# Side-chain swaps in a minibinder against intraflagellar transport protein 122 homolog

The target was intraflagellar transport protein 122 homolog.

Target sequence: MRAVKLWVDNVRDKDQNPQCIYDLAFHPEGKLLIVTAGSRVLVYDSSDGRVQQTLKGHRDLVYCLSYTRDGSRFASGGADKTVIIWDAESGEGVLKYTHNDSIQCLAYSPVSQLLLSCTSSDIG

Starting binder sequence: MRFHVPDPQGNSLEIDVPESNEPPSEEQREALYRELERRMPNFAPGAAGDALRMIMDAVERARRRRQ

Predicted complex (target, then binder):
């Protein structure tokens, strides 16, 4: 079994240095791919790898992404201790939640609009 | 582990689940479900069970990573 390469993109910061990717998620219908890129979220066309949007709103590294089951929204979270909910069609941030620690993971329910996020527990 | 579940009003429910090297018991699972059900009256029907499943999955993944 062999993988077939469809496209490649090299994610870079403003200084053209390679950018670490912490997470990615496909839209449920597969037409779009969202990717963490530092404090940004990149929205790719899945078929050709074109960046359709660059979403800015986080003030530090983004670690995690999740789409709703119907693909109408997605969430992002990271080191700035915030979770941002984005309208998938417009790319606008519609809600923002601030916590007391970095967002280590998040996920939308596969059956509802419920969102779960997790922060680190302090020791002691 | 500290979990957060946004409610429909934009507030965030906060739930602490102690980390453990052992799989959660049925008693612990039931206790968490009752707490979620009590604290989620403004969520859609079935939300407490949905949240329980998601939290249990996350806890188990975290436990496996520690091993």
């Amino acid at each position: 079994m062999r993988a077939v390469k469809l496209w490649v993109d090299n994610v870079r910061d403003k200084d053209q240095n390679p950018q670490c990717i912490y997470d990615l998620a496909f839209h449920p219908e597969g037409k779009l791919l969202i990717v963490t890129a530092g404090s940004r979220v990149l929205v790719y066309d899945s078929s050709d790898g074109r960046v359709q949007q660059t979403l800015k709103g986080h003030r530090d590294l983004v670690y995690c992404l999740s789409y709703t089951r119907d693909g109408s929204r997605f969430a992002s979270g990271g080191a700035d201790k915030t979770v941002i909910i984005w309208d998938a069609e417009s790319g606008e941030g519609v809600l923002k939640y601030t916590h007391n620690d970095s967002i280590q993971c998040l996920a939308y329910s596969p059956v509802s609009q419920l969102l779960l996020s997790c922060t680190s527990s302090d020791i002691g | 582990m500290r979990f957060h579940v946004p409610d429909p009003q934009g507030n965030s429910l906060e739930i602490d689940v102690p980390e453990s090297n052992e799989p959660p018991s049925e008693e612990q699972r039931e206790a968490l479900y009752r707490e979620l059900e009590r604290r989620m009256p403004n969520f859609a029907p079935g939300a407490a069970g949905d949240a329980l499943r998601m939290i249990m999955d996350a806890v188990e993944r975290a436990r496996r990573r520690r091993q």

All structures and binding outcomes described here were computed rather than measured.

1. D50Q was predicted to weaken binding. In the binder's second helix, Asp50 hydrogen-bonded to the target's Ser109 and Ser112 and lay against its Leu114. Glutamine kept the bonds but traded Leu114 for Val111. Losing that contact, or the charge that makes a carboxylate a strong acceptor for hydroxyls, may explain the decline. The starting sequence remained the working design.

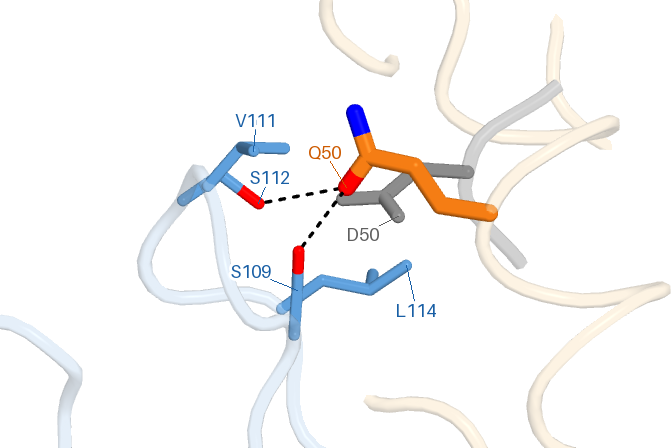
D50Q near the target's Ser109, Val111, Ser112 and Leu114, with the old side chain gray, the new one orange and target residues blue. Only one of the repeated predictions is pictured each time, with dashes for its possible hydrogen bonds; only those that persist from model to model count as bonds in the text.

2. With H4W + V5M + D50Q, predicted affinity decreased sharply. In the binder's first strand, Trp4 still met the target's His99 and Ser117 but lost histidine's hydrogen bond and packing with Thr119. Met5 reached the target's Leu116 as well as Leu114, and Gln50 behaved as before. The strand swaps apparently added to the cost of D50Q, though their shares could not be separated.

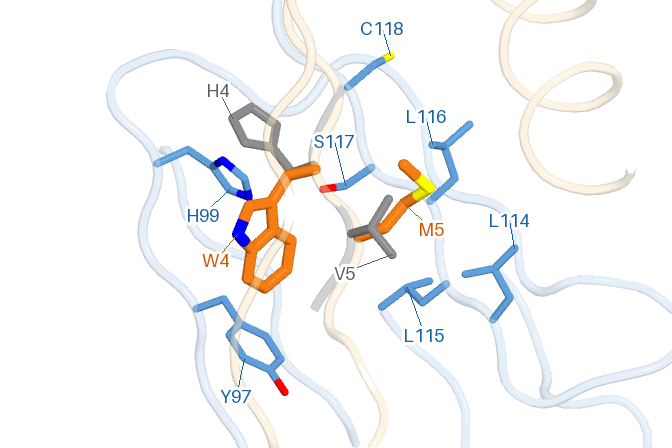
H4W + V5M beside the target's His99 and the stretch from Leu114 to Cys118.

3. H4S underperformed the working design in silico. Serine preserved the backbone pairing with the target's Ser117 and hydrogen-bonded to His99, but it gave up the ring's packing and all contact with Thr119. Since tryptophan had also lost Thr119, histidine's combination of moderate size and polarity seemed to suit this spot.

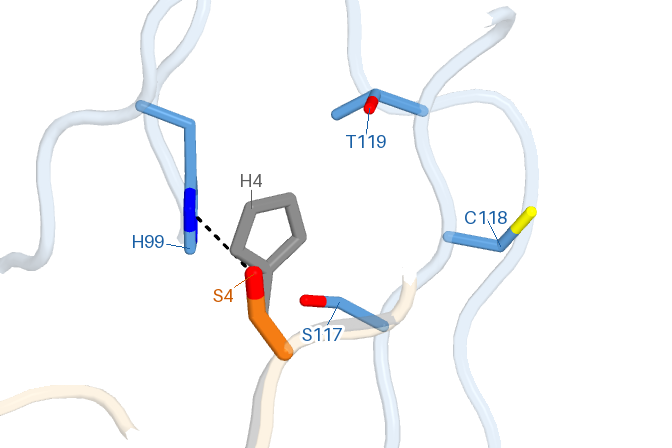
H4S with the target's His99, Ser117 and Thr119.

4. M40E was predicted to weaken binding severely. Met40, in a binder loop, had only grazed the target's Leu114, and the variant could not be placed reliably on the target. So light a contact hardly explained the result, although a charge may have been unwelcome beside the leucine or disturbed the binder's own fold.

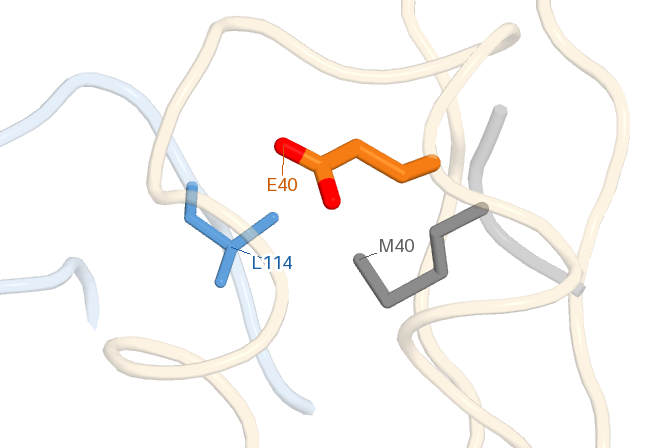
M40E near the target's Leu114, with the variant laid onto the earlier design's pose.

5. Predicted affinity decreased with F3M. Methionine rested on the target's Leu116 and Cys118, just as Phe3 had in the first strand, and the binder's Met54 even picked up Leu114. The contacts gave no clear reason for the loss; perhaps a flexible, unbranched side chain filled the space less snugly.

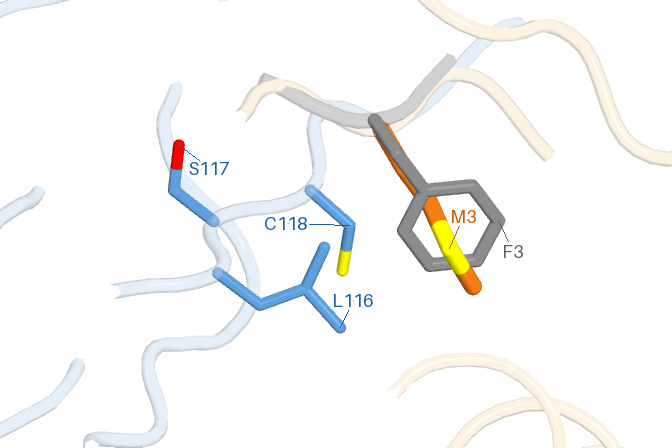
F3M against the target's Leu116, Ser117 and Cys118.

6. P41R outperformed the working design in silico and replaced it. Neither proline nor arginine at this binder loop position made a lasting contact with the target, so the interface did not explain the gain. Removing proline's backbone constraint may have let the loop settle differently.

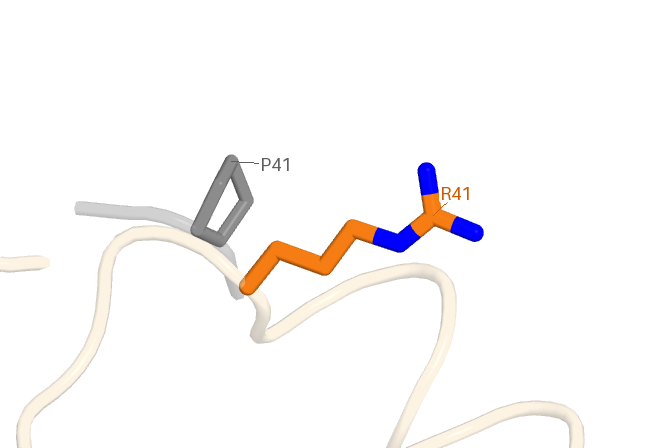
P41R, with no target residue close enough to be drawn.

7. M54E brought a large decrease in predicted affinity. From the second helix, Met54 had nestled among the target's Ala107, Tyr108, Ser109 and Leu116; with glutamate, no dependable binding arrangement emerged. Burying a carboxylate on this largely nonpolar surface would strip away its water without supplying a countercharge, a likely cause.

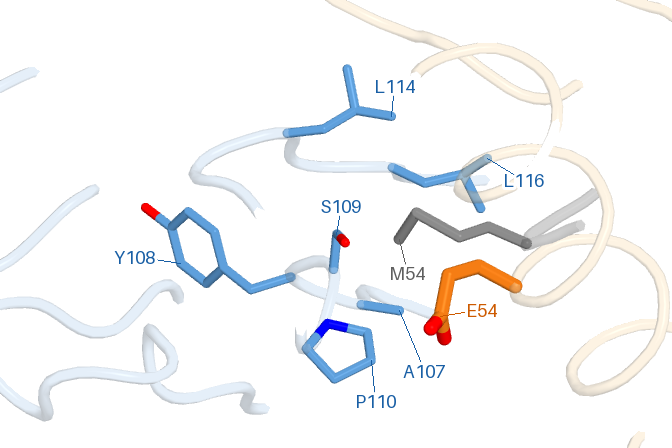
M54E among the target's Ala107, Tyr108, Ser109, Leu114 and Leu116.

8. P6Q was predicted to strengthen binding and was carried forward. Pro6, in the first strand, had leaned on the target's Tyr97 and Leu115. Glutamine kept Tyr97 and formed a backbone hydrogen bond with Leu115. Proline has no amide hydrogen to donate, so replacing it probably let the strands pair further. The binder's Pro8 also reached the target's Gln113, while Met54 exchanged Tyr108 for Leu114.

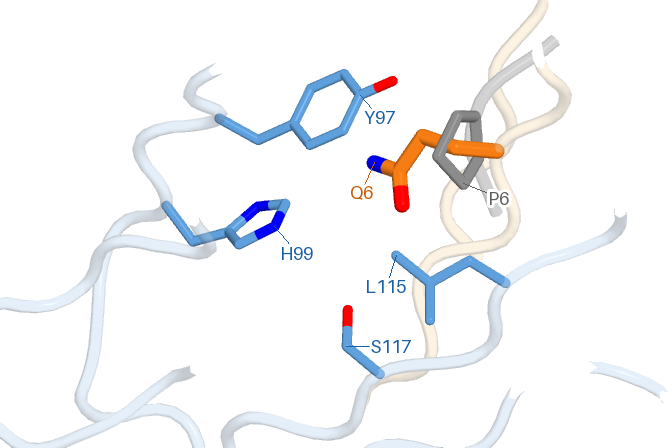
P6Q alongside the target's Tyr97, His99, Leu115 and Ser117.

9. A47S left predicted affinity essentially unchanged and was not kept. Alanine and serine at this second-helix position both merely brushed the target's Leu114, and the added hydroxyl found no partner on the target.

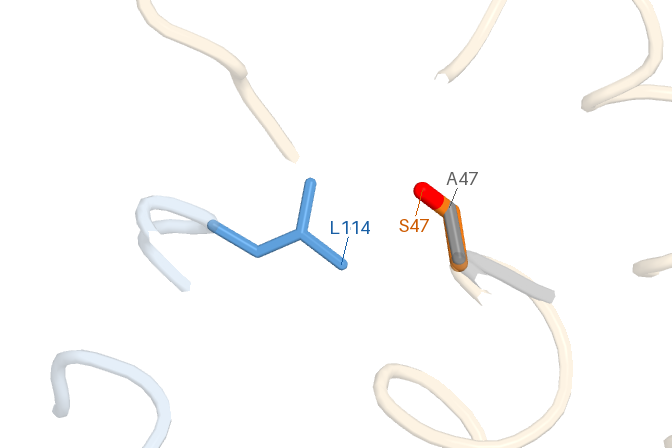
A47S near the target's Leu114.

10. F3L performed about as well as the working design in silico, and Phe3 stayed. Leucine covered the same target residues, Leu116 and Cys118, while the binder's His4 gained packing with Ser117 and Met54 with Tyr108 and Leu115. An aromatic ring was apparently dispensable here, with branched leucine a better substitute than methionine.

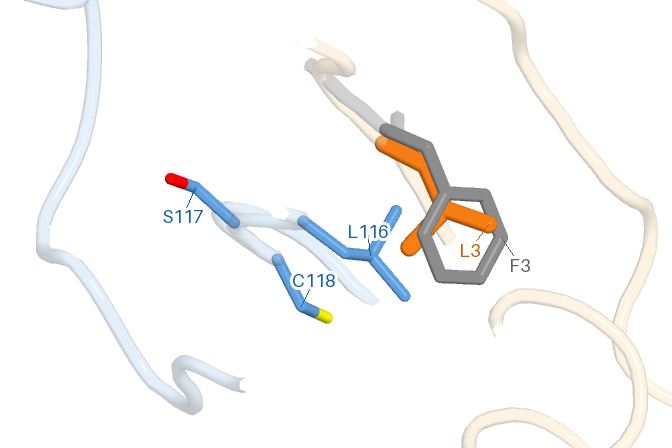
F3L against the target's Leu116, Ser117 and Cys118.

11. M54V was predicted to weaken binding. Valine retained the target's Leu116 but fell short of Ser109 and Leu114. The binder's Val5 gained Leu116 as Phe3 lost it. Taken with the glutamate result, this suggested that position 54 needed reach as well as nonpolar character; valine also sits less comfortably in helices.

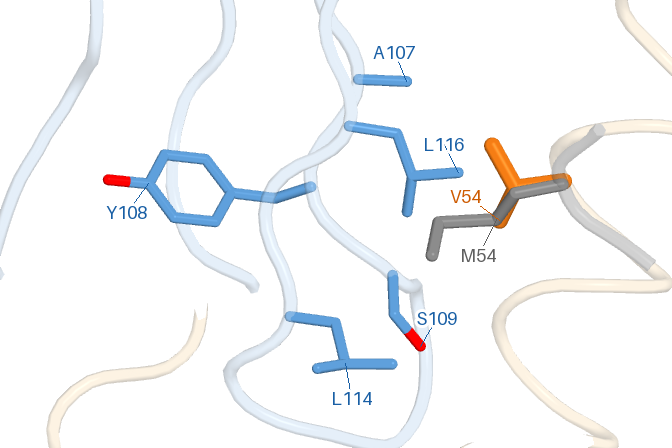
M54V facing the target's Ser109, Leu114 and Leu116.

12. Q6M + F43I + R65Y underperformed in silico. Met6 kept the backbone bond to the target's Leu115 and spread over Val83, Tyr97 and Leu115 through Ser117, while the binder's Asp7 gained a hydrogen bond to Tyr97. However, Ile43 lost the contact that Phe43 had made from its loop to the target's Leu114. Position 65, in the second helix, stayed clear of the target. The lost phenylalanine was a plausible cause, but no swap was tested alone.

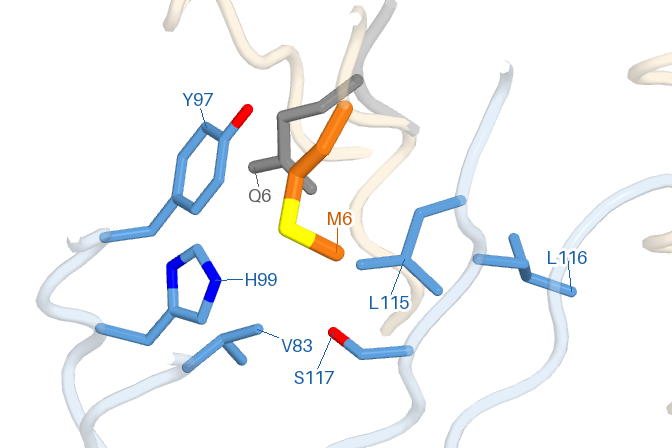
Q6M with the target's Val83, Tyr97, Leu115, Leu116 and Ser117.

13. Predicted affinity increased with V5L + A47D + D50E, which became the working design. Leu5 lay on the target's Leu116, where valine had touched Leu114, and Asp47 settled against Leu114 more fully than alanine had. Glu50 gave up the bond to Ser112 but kept the one to Ser109, laying its longer chain along Ser109, Val111 and Leu114. The binder's Met40 also closed onto Leu114, and Met54 regained Tyr108. Fuller coverage of the leucines may have helped, though the credit belonged to the set.

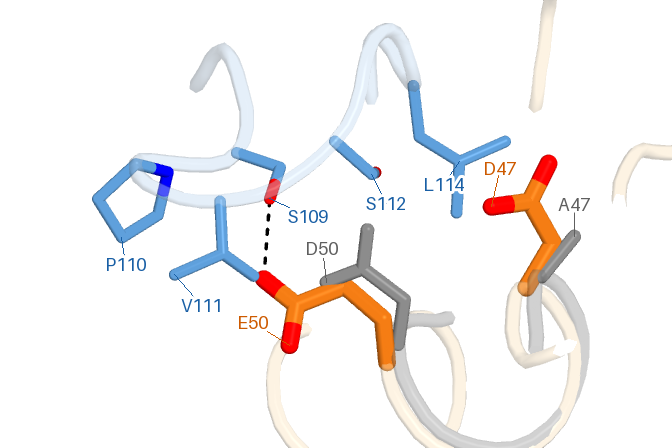
A47D + D50E beside the target's Ser109, Val111, Ser112 and Leu114.

14. L5T was predicted to weaken binding greatly. Where leucine had pressed against the target's Leu116, threonine only skimmed Leu115 and Leu116, and the binder's Met54 lost Leu114. Valine, of similar size, had served in earlier designs, so the polar hydroxyl probably mattered in addition to the shorter reach.

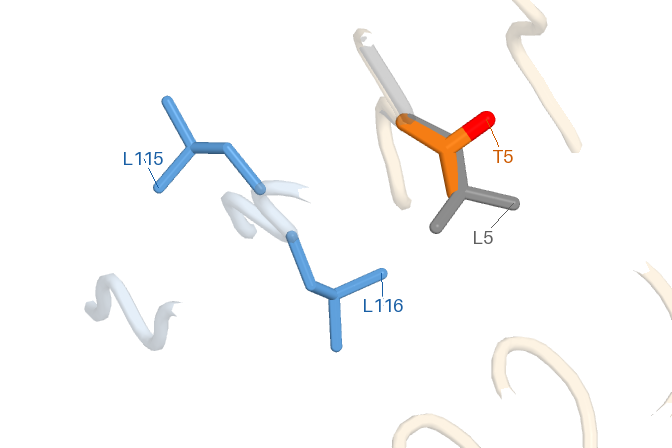
L5T near the target's Leu115 and Leu116.

15. F3W underperformed the working design in silico. Tryptophan held the target's Leu116 and Cys118 and extended to Cys105. The binder's His4 gained Cys118, but Met54 lost Ala107. The larger ring may have nudged the helix aside, in keeping with a site better fitted by phenylalanine or leucine.

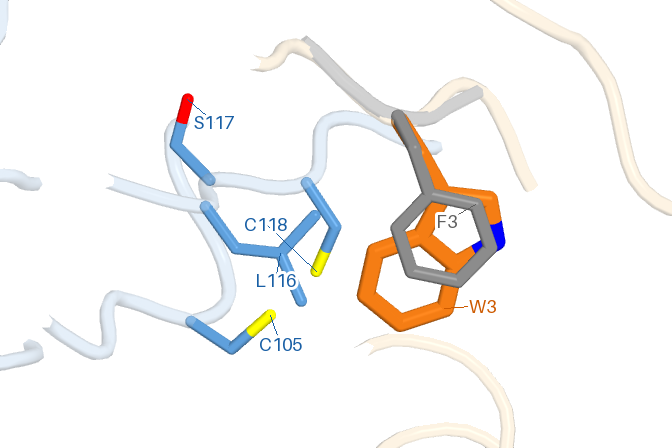
F3W with the target's Cys105, Leu116 and Cys118.

16. A51V decreased predicted affinity. Like alanine, valine at this second-helix position made only glancing contact with the target's Leu114. Around it, the binder's Met40, Glu50 and Met54 all lost that leucine, although Leu5 gained it. The extra branching seemed to interfere with its neighbors' approach.

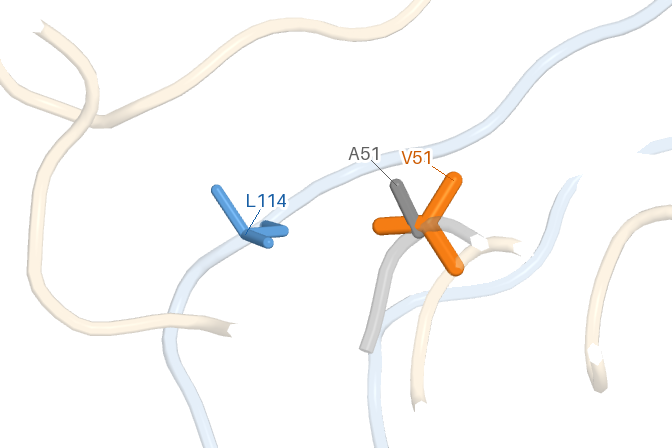
A51V near the target's Leu114.

17. L5R + E50P + A51I underperformed by a wide margin in silico, and no trustworthy complex was obtained. Arginine put a charge where the binder had covered the target's Leu116. Proline removed the carboxylate that bonded to Ser109 and could distort the helix, while isoleucine added bulk where valine had already been unfavorable. Any or all could have been responsible.

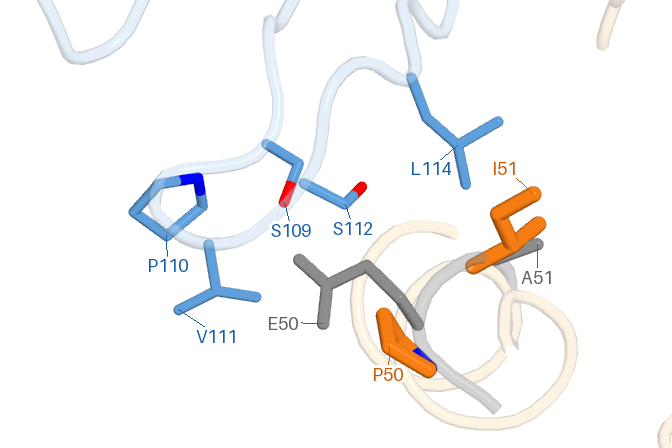
E50P + A51I near the target's Ser109, Val111 and Leu114, with the variant laid onto the earlier design's pose.

18. I55F was predicted to weaken binding. Ile55, in the second helix, had sat against the target's Leu116, which the larger phenylalanine scarcely reached. The binder's Met54 lost Ala107 and Tyr108, and Met40 lost Leu114 as Leu5 gained it. The ring probably fitted poorly and shifted the surrounding side chains.

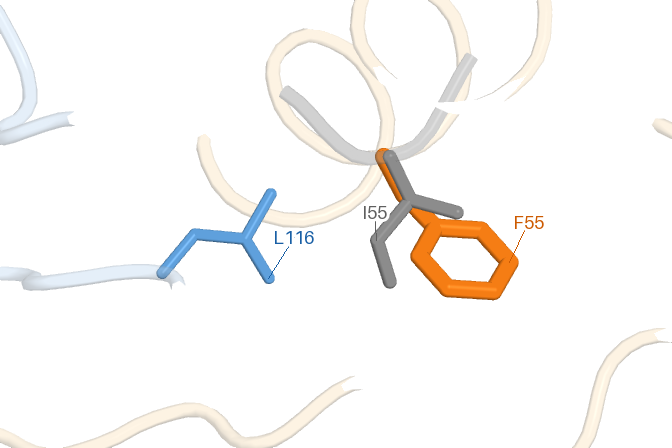
I55F beside the target's Leu116.

19. R2K made no appreciable difference to predicted affinity and was not adopted. Both residues paired with the target's Thr119 through the first strand's backbone, an interaction that exchanging one long, basic side chain for another would be expected to preserve.

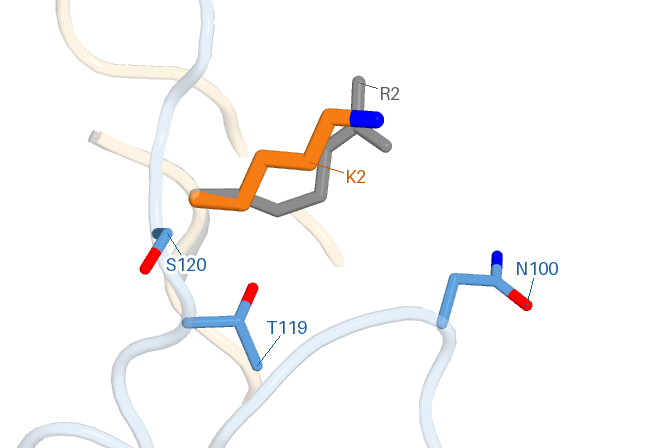
R2K with the target's Asn100, Thr119 and Ser120.

The best design overall was the one from round 13, carrying V5L + P6Q + P41R + A47D + D50E. Its predicted affinity was far higher than that of the starting design, and its interface was modelled with confidence.

Final binder sequence: MRFHLQDPQGNSLEIDVPESNEPPSEEQREALYRELERRMRNFAPGDAGEALRMIMDAVERARRRRQ

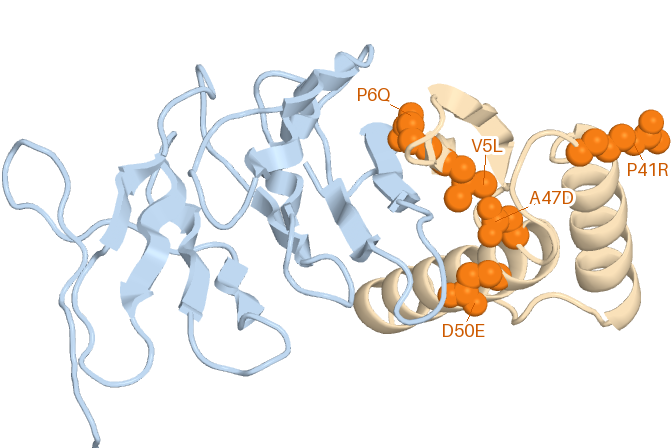
The final complex, with the target pale blue, the binder pale orange and the side chains that differ from the start as orange spheres.

Against this target, the predictions favored a binder strand whose backbone paired with the target's Thr119, Ser117 and Leu115 through positions 2, 4 and 6. Position 2 accepted arginine or lysine. Position 4 did best with histidine, which engaged both His99 and Thr119, and position 6 with glutamine, probably because its backbone could donate a hydrogen bond.

They also favored well-fitted nonpolar side chains over the target's Leu114, Leu116 and Cys118: phenylalanine or leucine at binder position 3, leucine at 5, a long methionine at 54 and isoleucine at 55. Met40 and Phe43 flanked Leu114, with room preserved by a small Ala51. An acidic residue at 50 suited the target's Ser109 loop, although Glu50, Asp47 and Leu5 were only shown to improve the prediction together. Arg41 helped without a steady target contact.

The predictions argued against negative charge at binder positions 40 and 54, threonine at 5, small replacements at 4 and 54, methionine at 3, proline at 6, and extra bulk at 3, 51 or 55. Additional contacts were no guarantee of stronger predicted binding, particularly when neighboring side chains lost their hold on the target.